The target is an immunity protein from Pseudomonas.

Target sequence: MLDLESVYKNESVEDVLLYFALRTTYPNIDRMYVSYKFEVVGCGALLQIYQRLLHEGNLVENKNPLPEKGPYWKESAFITEKRYIIEGVLRFQ

Starting minibinder sequence: MRRVIRLIQEMIDAVDRKDFERLKELYLQARDAFQREAKTPGLKGQAARFASVMLEYFKIIKVGQKAGGVPDEDIELIRDFLVGMRKLLIKATQ

Backbone model:
Amino acid sequence: MLDLESVYKNESVEDVLLYFALRTTYPNIDRMYVSYKFEVVGCGALLQIYQRLLHEGNLVENKNPLPEKGPYWKESAFITEKRYIIEGVLRFQ
Amino acid sequence: MRRVIRLIQEMIDAVDRKDFERLKELYLQARDAFQREAKTPGLKGQAARFASVMLEYFKIIKVGQKAGGVPDEDIELIRDFLVGMRKLLIKATQ
């Protein structure tokens, strides 16, 4: 689908994680990159960036399958810049 | 890498039988073998990826078992990951 494909292909891994790690499991994000931009998982960048976001306090692990917003979390640029909002509707939820 | 590839196939077979106890046993062996045998940065990255993704899938399995069974959708996702990893490793050793 163009909206999801565009996000995974064009947006930074950091911004993808800041948005999607709160909404779906880590394996699902990995699977999306396998489909849309394999080099992200092939070189290990997805894991490295995820671990950095945890270390820096942008995300925090808990006992649940999904992490929570950390004290230094910030909204992904593609959300704040409204890159995927058409007629007031977010095109990849 | 032949042992890792064989162990991942056995994991796929265990997933097909929904034998999650056996899957965990095979995973521990495969993880250790993968980490030991990965000699290039690319393969080391894949070993780390294998461990991280499977750790999350075992959390999903645990939730499913407590809820009366692991959903078929989740089982298929786990299987697809293992199939993709096996294929990647076969290609990397050609």
């Amino acid at each position: 689908m163009l909206d999801l494909e565009s996000v995974y292909k064009n947006e930074s891994v950091e911004d993808v994680l800041l948005y999607f790690a709160l909404r779906t499991t880590y394996p699902n994000i990995d699977r999306m990159y396998v489909s849309y931009k394999f080099e992200v998982v092939g070189c290990g960048a997805l894991l490295q960036i995820y671990q950095r976001l945890l270390h820096e306090g942008n995300l925090v692990e808990n006992k649940n399958p999904l992490p929570e917003k950390g004290p230094y979390w910030k909204e992904s640029a593609f959300i704040t810049e409204k890159r995927y909002i058409i007629e007031g509707v977010l095109r990849f939820q | 890498m032949r042992r890792v590839i064989r162990l991942i196939q056995e994991m796929i077979d265990a997933v097909d039988r929904k034998d999650f106890e056996r899957l965990k046993e095979l995973y521990l062996q495969a993880r250790d073998a993968f980490q030991r045998e990965a000699k290039t940065p690319g393969l080391k990255g894949q070993a780390a990826r294998f461990a991280s993704v499977m750790l999350e899938y075992f959390k999903i399995i645990k939730v499913g078992q407590k809820a009366g069974g692991v959903p078929d959708e989740d089982i298929e996702l786990i299987r697809d990951f293992l199939v993709g990893m096996r294929k990647l490793l076969i290609k990397a050793t050609q």

Nothing here was measured at the bench; all structures and binding outcomes are computational predictions.

## Round 1: Q46H

The first replacement put histidine at binder Gln46, a helix 3 residue that hydrogen-bonded to the backbone of target Val41 and Gly42. Checked in silico, Q46H looked like a severe downgrade. The binder could no longer be placed reliably, perhaps because a short, rigid imidazole could not reproduce the reach of the glutamine amide.

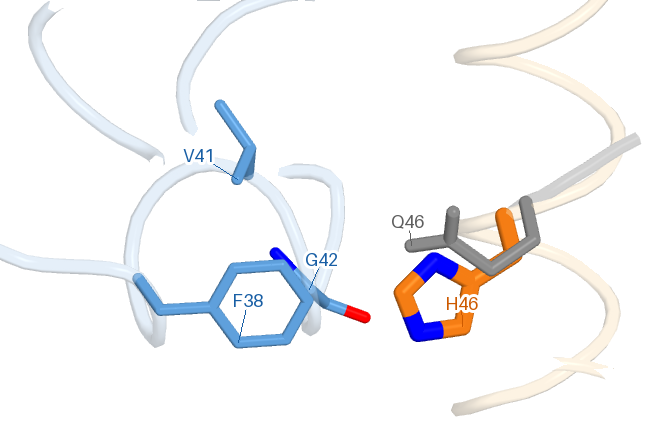
Q46H, with the old side chain in gray, the new one in orange, and target Phe38, Val41 and Gly42 in blue. Each close-up shows one of several predicted models, with close polar atoms joined by dashes; the description keeps to bonds found in a majority of the models.

## Round 2: Q46Y

Again from the starting design, tyrosine replaced Gln46, the binder's link to that stretch of target backbone. On this target, Q46Y was a probable impairment, and a large one. No dependable binding mode emerged. Tyrosine can hydrogen-bond, but its ring presumably held the hydroxyl in an unsuitable place.

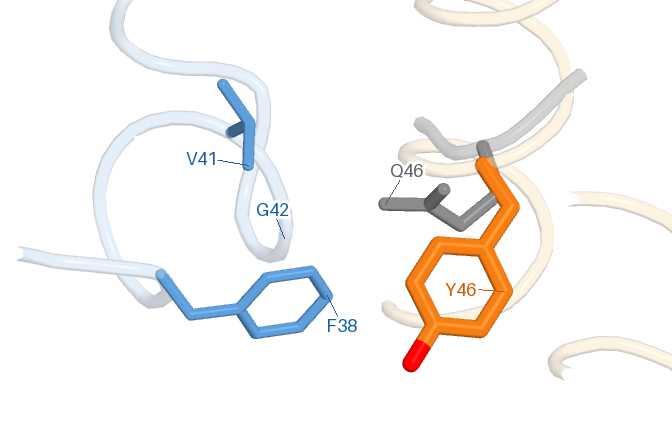
Q46Y beside target Phe38, Val41 and Gly42.

## Round 3: D13E

Asp13, on binder helix 1 and without any stable target contact, became glutamate. The predicted change in binding was essentially nil. Glu13 kept the charge and likewise stayed out of the interface, and the starting design remained the current lead.

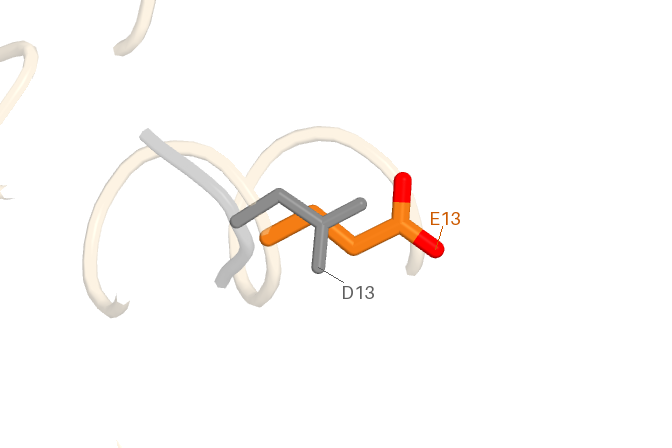
D13E, with no target residue near enough to draw.

## Round 4: L88F

Phenylalanine replaced Leu88, which rested against target Phe38 from binder helix 4. Introduced into this binder, L88F was a predicted setback. The two rings formed no lasting contact, suggesting that the site suited leucine's shape better than a larger, flat side chain.

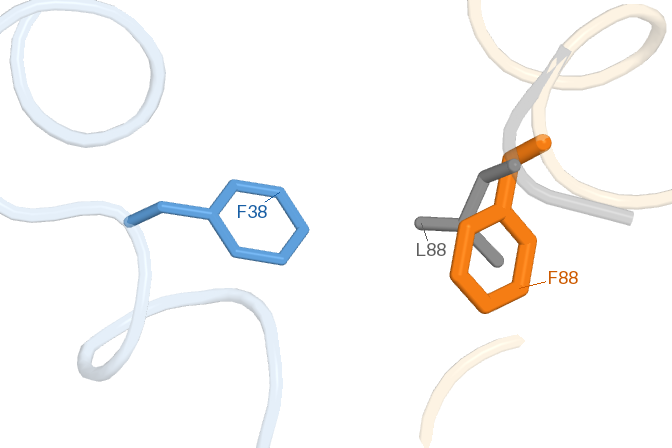
L88F beside target Phe38.

## Round 5: G45A

Gly45, on binder helix 3, had no consistent contact with the target and was changed to alanine. According to the structural model, G45A increased binding, and the variant became the current lead. The new methyl group grazed target Gly42, Cys43 and Gly44. Alanine favors a helix much more than glycine does, so it may also have steadied the turn carrying binder Gln46.

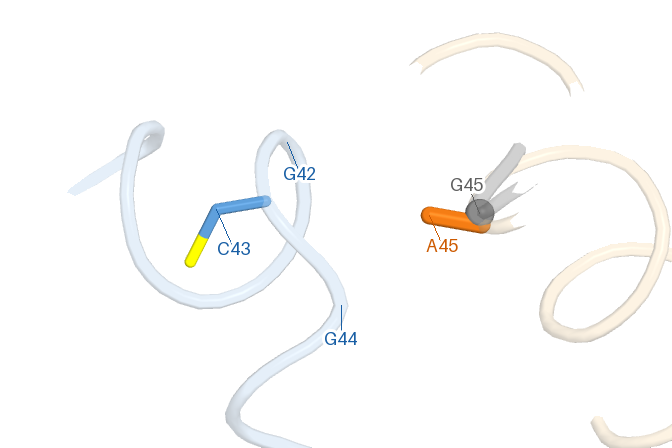
G45A with target Gly42, Cys43 and Gly44.

## Round 6: L77N

With Ala45 in place, asparagine replaced Leu77, which lay against target Arg31 from binder helix 4. In silico, L77N looked like a wash and was not kept. Asn77 still met Arg31, so that contact apparently did not require a hydrophobic partner.

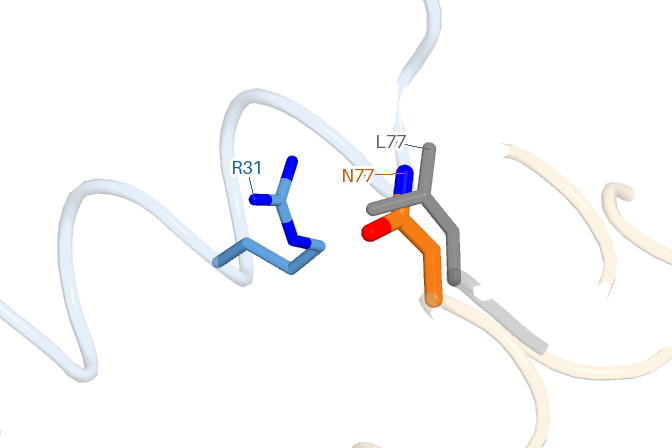
L77N beside target Arg31.

## Round 7: R49E

Arg49, on binder helix 3, formed a salt bridge with target Asp30 and leaned on target Val41. Its replacement by glutamate came out as a probable major impairment. The complex had no convincing arrangement, most likely because the salt bridge was gone and a carboxylate would now face another carboxylate.

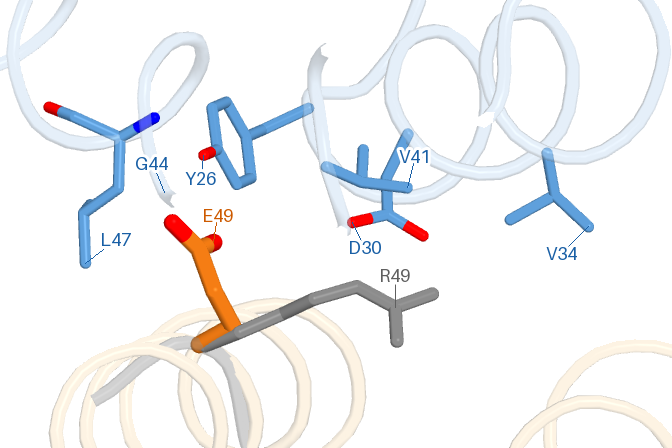
R49E laid onto the earlier design's pose, with target Tyr26, Asp30, Val34, Val41, Gly44 and Leu47.

## Round 8: V63L

Leucine replaced Val63, which just reached target Pro65 from binder helix 3. The computed change in binding was negligible, so valine stayed. Leu63 sat more fully against the proline, but extra packing at this end of the interface seemed to be worth little.

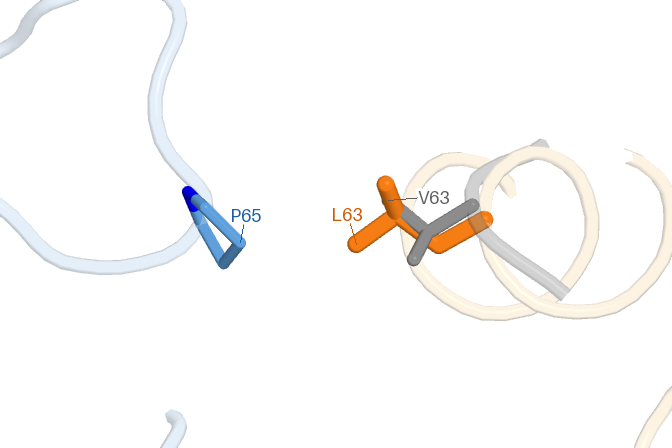
V63L beside target Pro65.

## Round 9: R49M

Binder Arg49, the partner of target Asp30 and Val41, was next changed to methionine. In this binder, R49M was predicted to be a serious setback. Again no reliable pose was found. Methionine is long but neutral, so repulsion alone could not explain both replacements here; the likelier common cause was the missing guanidinium group and its salt bridge.

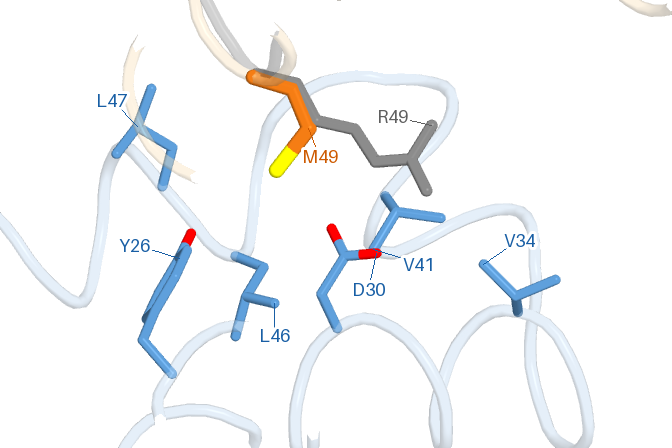
R49M laid onto the earlier design's pose, with target Tyr26, Asp30, Val34, Val41, Leu46 and Leu47.

## Round 10: Q46I

Isoleucine replaced binder Gln46, which still hydrogen-bonded to the main chain of target Val41 and Gly42. In the structural model, Q46I decreased binding. Ile46 held no stable contact, and binder Arg49 came off target Val41. Farther along, binder Lys59 gained a salt bridge to target Glu61 and a hydrogen bond to the target's Asn62 backbone, while binder Ile60 met target Pro65. These gains apparently did not make up for the lost amide.

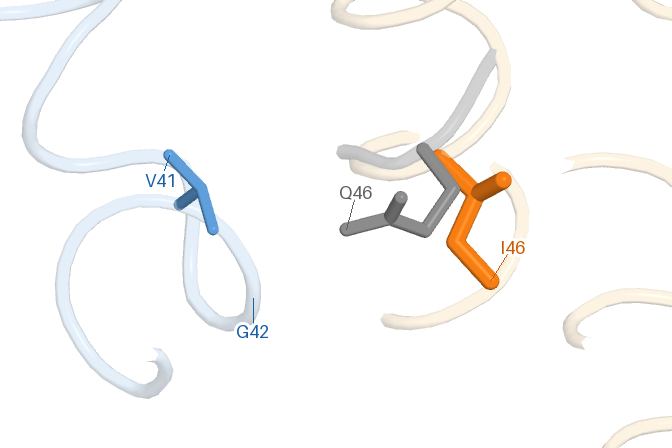
Q46I with target Val41 and Gly42.

## Round 11: K87Y

Lys87, on binder helix 4, had no regular partner on the target and became tyrosine. Checked computationally, K87Y appeared to make no difference and was set aside. Although next to binder Leu88, Tyr87 found no partner either.

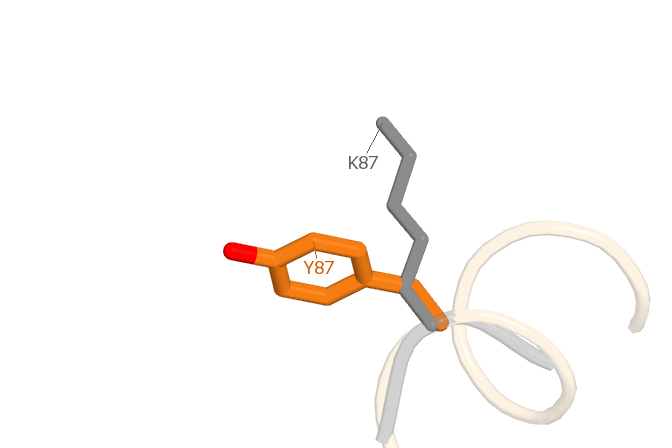
K87Y, with no target residue within drawing distance.

## Round 12: K59M

Methionine replaced Lys59, which brushed target Asn62 and Asn64 from binder helix 3. Against the target, K59M was a probable heavy loss. Met59 made no persistent contact, the binder shifted, and its Ile60 left target Thr25. The lysine's light contacts hardly explain so large an effect, though its charge may have helped orient the helix toward target Glu61.

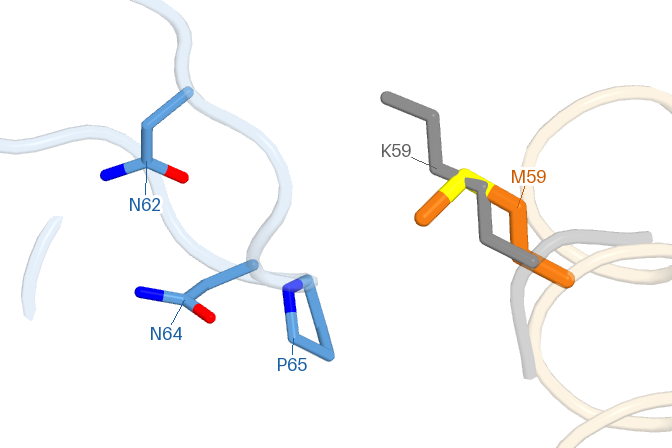
K59M with target Asn62, Asn64 and Pro65.

## Round 13: T40D

Thr40, in a binder loop and not stably touching the target, became aspartate. Predicted binding showed no real change, and threonine was retained. Asp40 was equally unengaged, which probably made the added charge harmless.

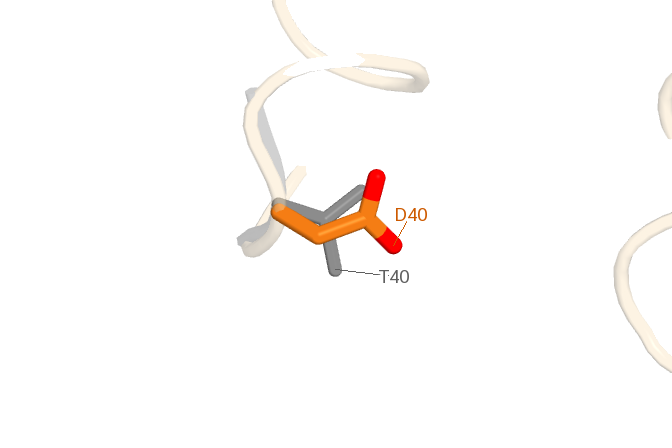
T40D, with no target residue close enough to show.

## Round 14: V53I

Isoleucine replaced Val53, which nestled against target Tyr26, Pro27 and Asp30 from binder helix 3. Introduced into the current lead, V53I was computed to be neutral and was not carried forward. Ile53 kept the same partners, suggesting room for another carbon. Binder Ile60 again lost target Thr25, so that loss alone was unlikely to explain the K59M result.

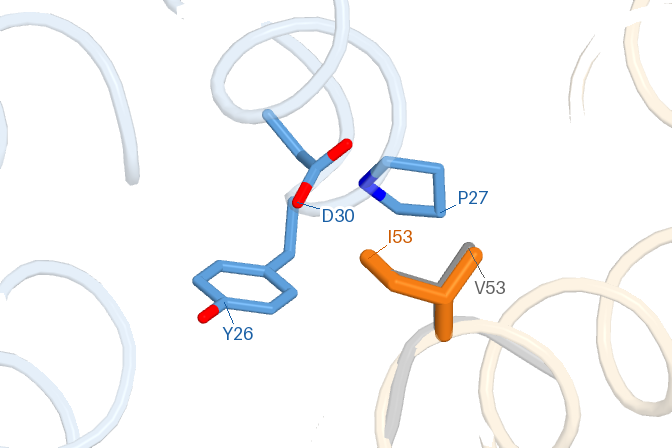
V53I with target Tyr26, Pro27 and Asp30.

## Round 15: Q46F

Binder Gln46, with its hydrogen bonding to the target backbone at Val41 and Gly42, was changed to phenylalanine. According to the model, Q46F weakened binding. The ring only skimmed target Gly42, while binder Lys59 and Ile60 gained the same contacts as with Q46I. Losing the amide again seemed the simplest explanation. Histidine and tyrosine had cost more, but they were tried without Ala45, so the comparison is indirect.

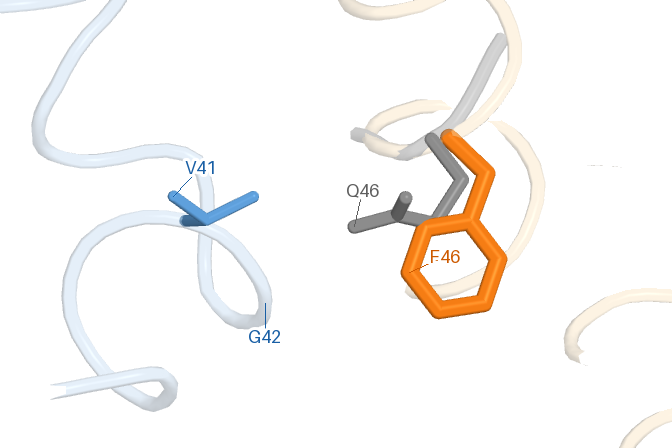
Q46F with target Val41 and Gly42.

## Round 16: G42T

Threonine replaced the binder's own Gly42, on helix 3, which lightly touched the target's Gly42. The expected change in binding was about zero, and the glycine stayed. Thr42 made the same glancing contact, so its side chain seemed to add nothing useful.

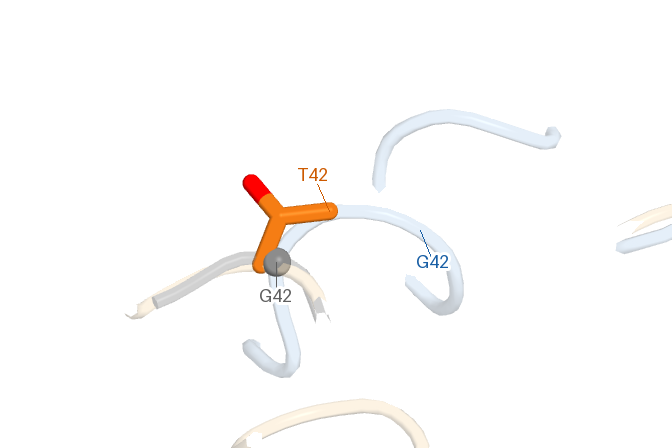
Binder replacement G42T beside the target's Gly42.

## Round 17: Y57N

Tyr57, on binder helix 3, lay against target Pro27 and became asparagine. Introduced into this binder, Y57N was a predicted improvement, and it joined G45A in the current lead. Asn57 kept the contact with Pro27, and binder Ile60 now reached that proline too. Binder Lys59 gained a salt bridge with target Glu61 and a hydrogen bond to the backbone of target Asn62. The smaller side chain plausibly let this part of the helix settle closer to the target.

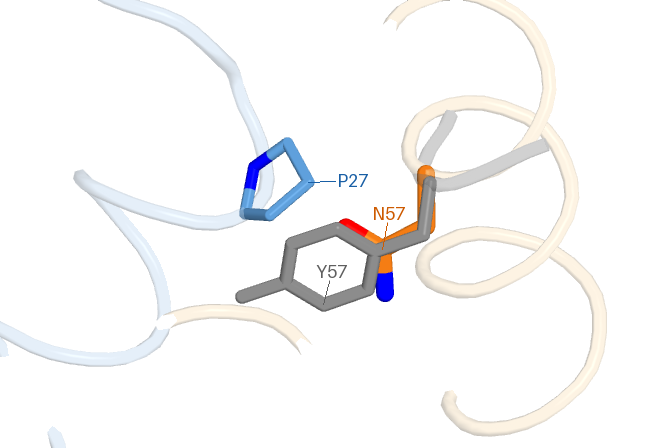
Y57N beside target Pro27.

## Round 18: F81Y

With Ala45 and Asn57 in place, tyrosine replaced Phe81, which made marginal contact with target Asp30 from binder helix 4. Checked in silico, F81Y looked like a steep downgrade. There was no trustworthy pose to show why. The added hydroxyl may have crowded target Asp30 or disturbed its pairing with binder Arg49.

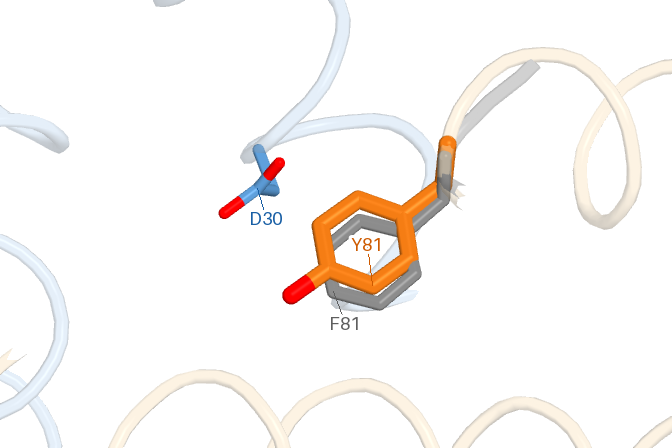
F81Y laid onto the earlier design's pose, with target Asp30.

## Round 19: A48M

Ala48, on binder helix 3, only just met target Leu47 and was changed to methionine. On the target, A48M was a probable wash, so alanine stayed. Met48 packed more substantially against Leu47, but the cost of ordering a flexible side chain may have offset the gain.

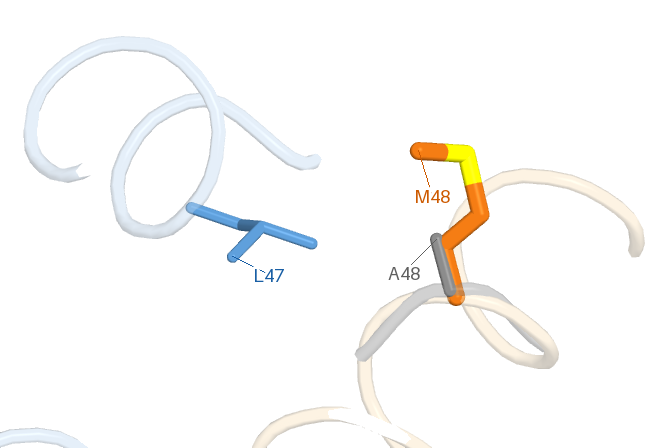
A48M beside target Leu47.

## The final design

The best design was the one from round 17, carrying G45A and Y57N, and it was predicted to bind far better than the start.

Final sequence: MRRVIRLIQEMIDAVDRKDFERLKELYLQARDAFQREAKTPGLKAQAARFASVMLENFKIIKVGQKAGGVPDEDIELIRDFLVGMRKLLIKATQ

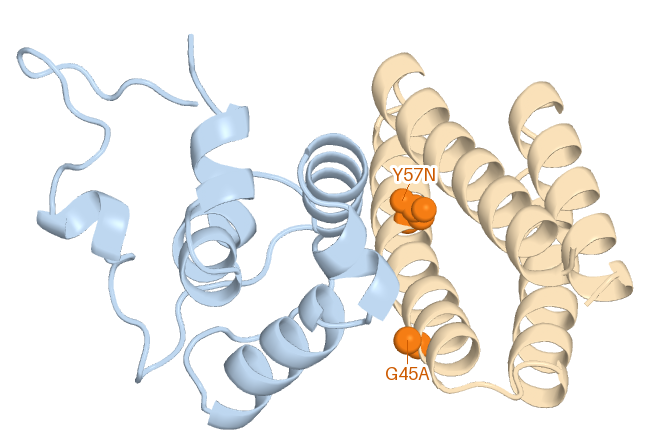
The whole final complex, with the target in pale blue, the binder in pale orange, and the side chains from G45A and Y57N as orange spheres.

## What this target wants

The predictions favored a binder that lays helix 3 across the target with well-spaced polar anchors. Gln46 hydrogen-bonded to the backbone of target Val41 and Gly42, Arg49 paired with target Asp30, and Lys59 engaged Glu61 and the Asn62 backbone in a target loop. Every replacement tried at these positions lowered predicted binding, which argues for glutamine at 46 and long, positively charged side chains at 49 and 59.

Around the anchors, the modelled interface relied on packing. Binder Val53, Glu56, Asn57 and Ile60 gathered around target Pro27, although Glu56 sat near the like-charged target Glu61. Binder Ser52 met target Leu47, and binder Val63 met target Pro65. From binder helix 4, Leu77 covered target Pro27, Asn28 and Arg31, Asp80 formed a salt bridge with that arginine, and Leu88 rested on target Phe38.

The predicted gains came from modest side chains on the binder: alanine over glycine at 45, and asparagine over tyrosine at 57. Added bulk at 42, 48, 53 or 63 brought no computed benefit, nor did replacements outside the interface. The predictions favored keeping leucine at 88 and phenylalanine at 81, and avoiding a ring at 88, an added hydroxyl at 81, and any trade of a polar anchor for an aromatic, hydrophobic or oppositely charged side chain.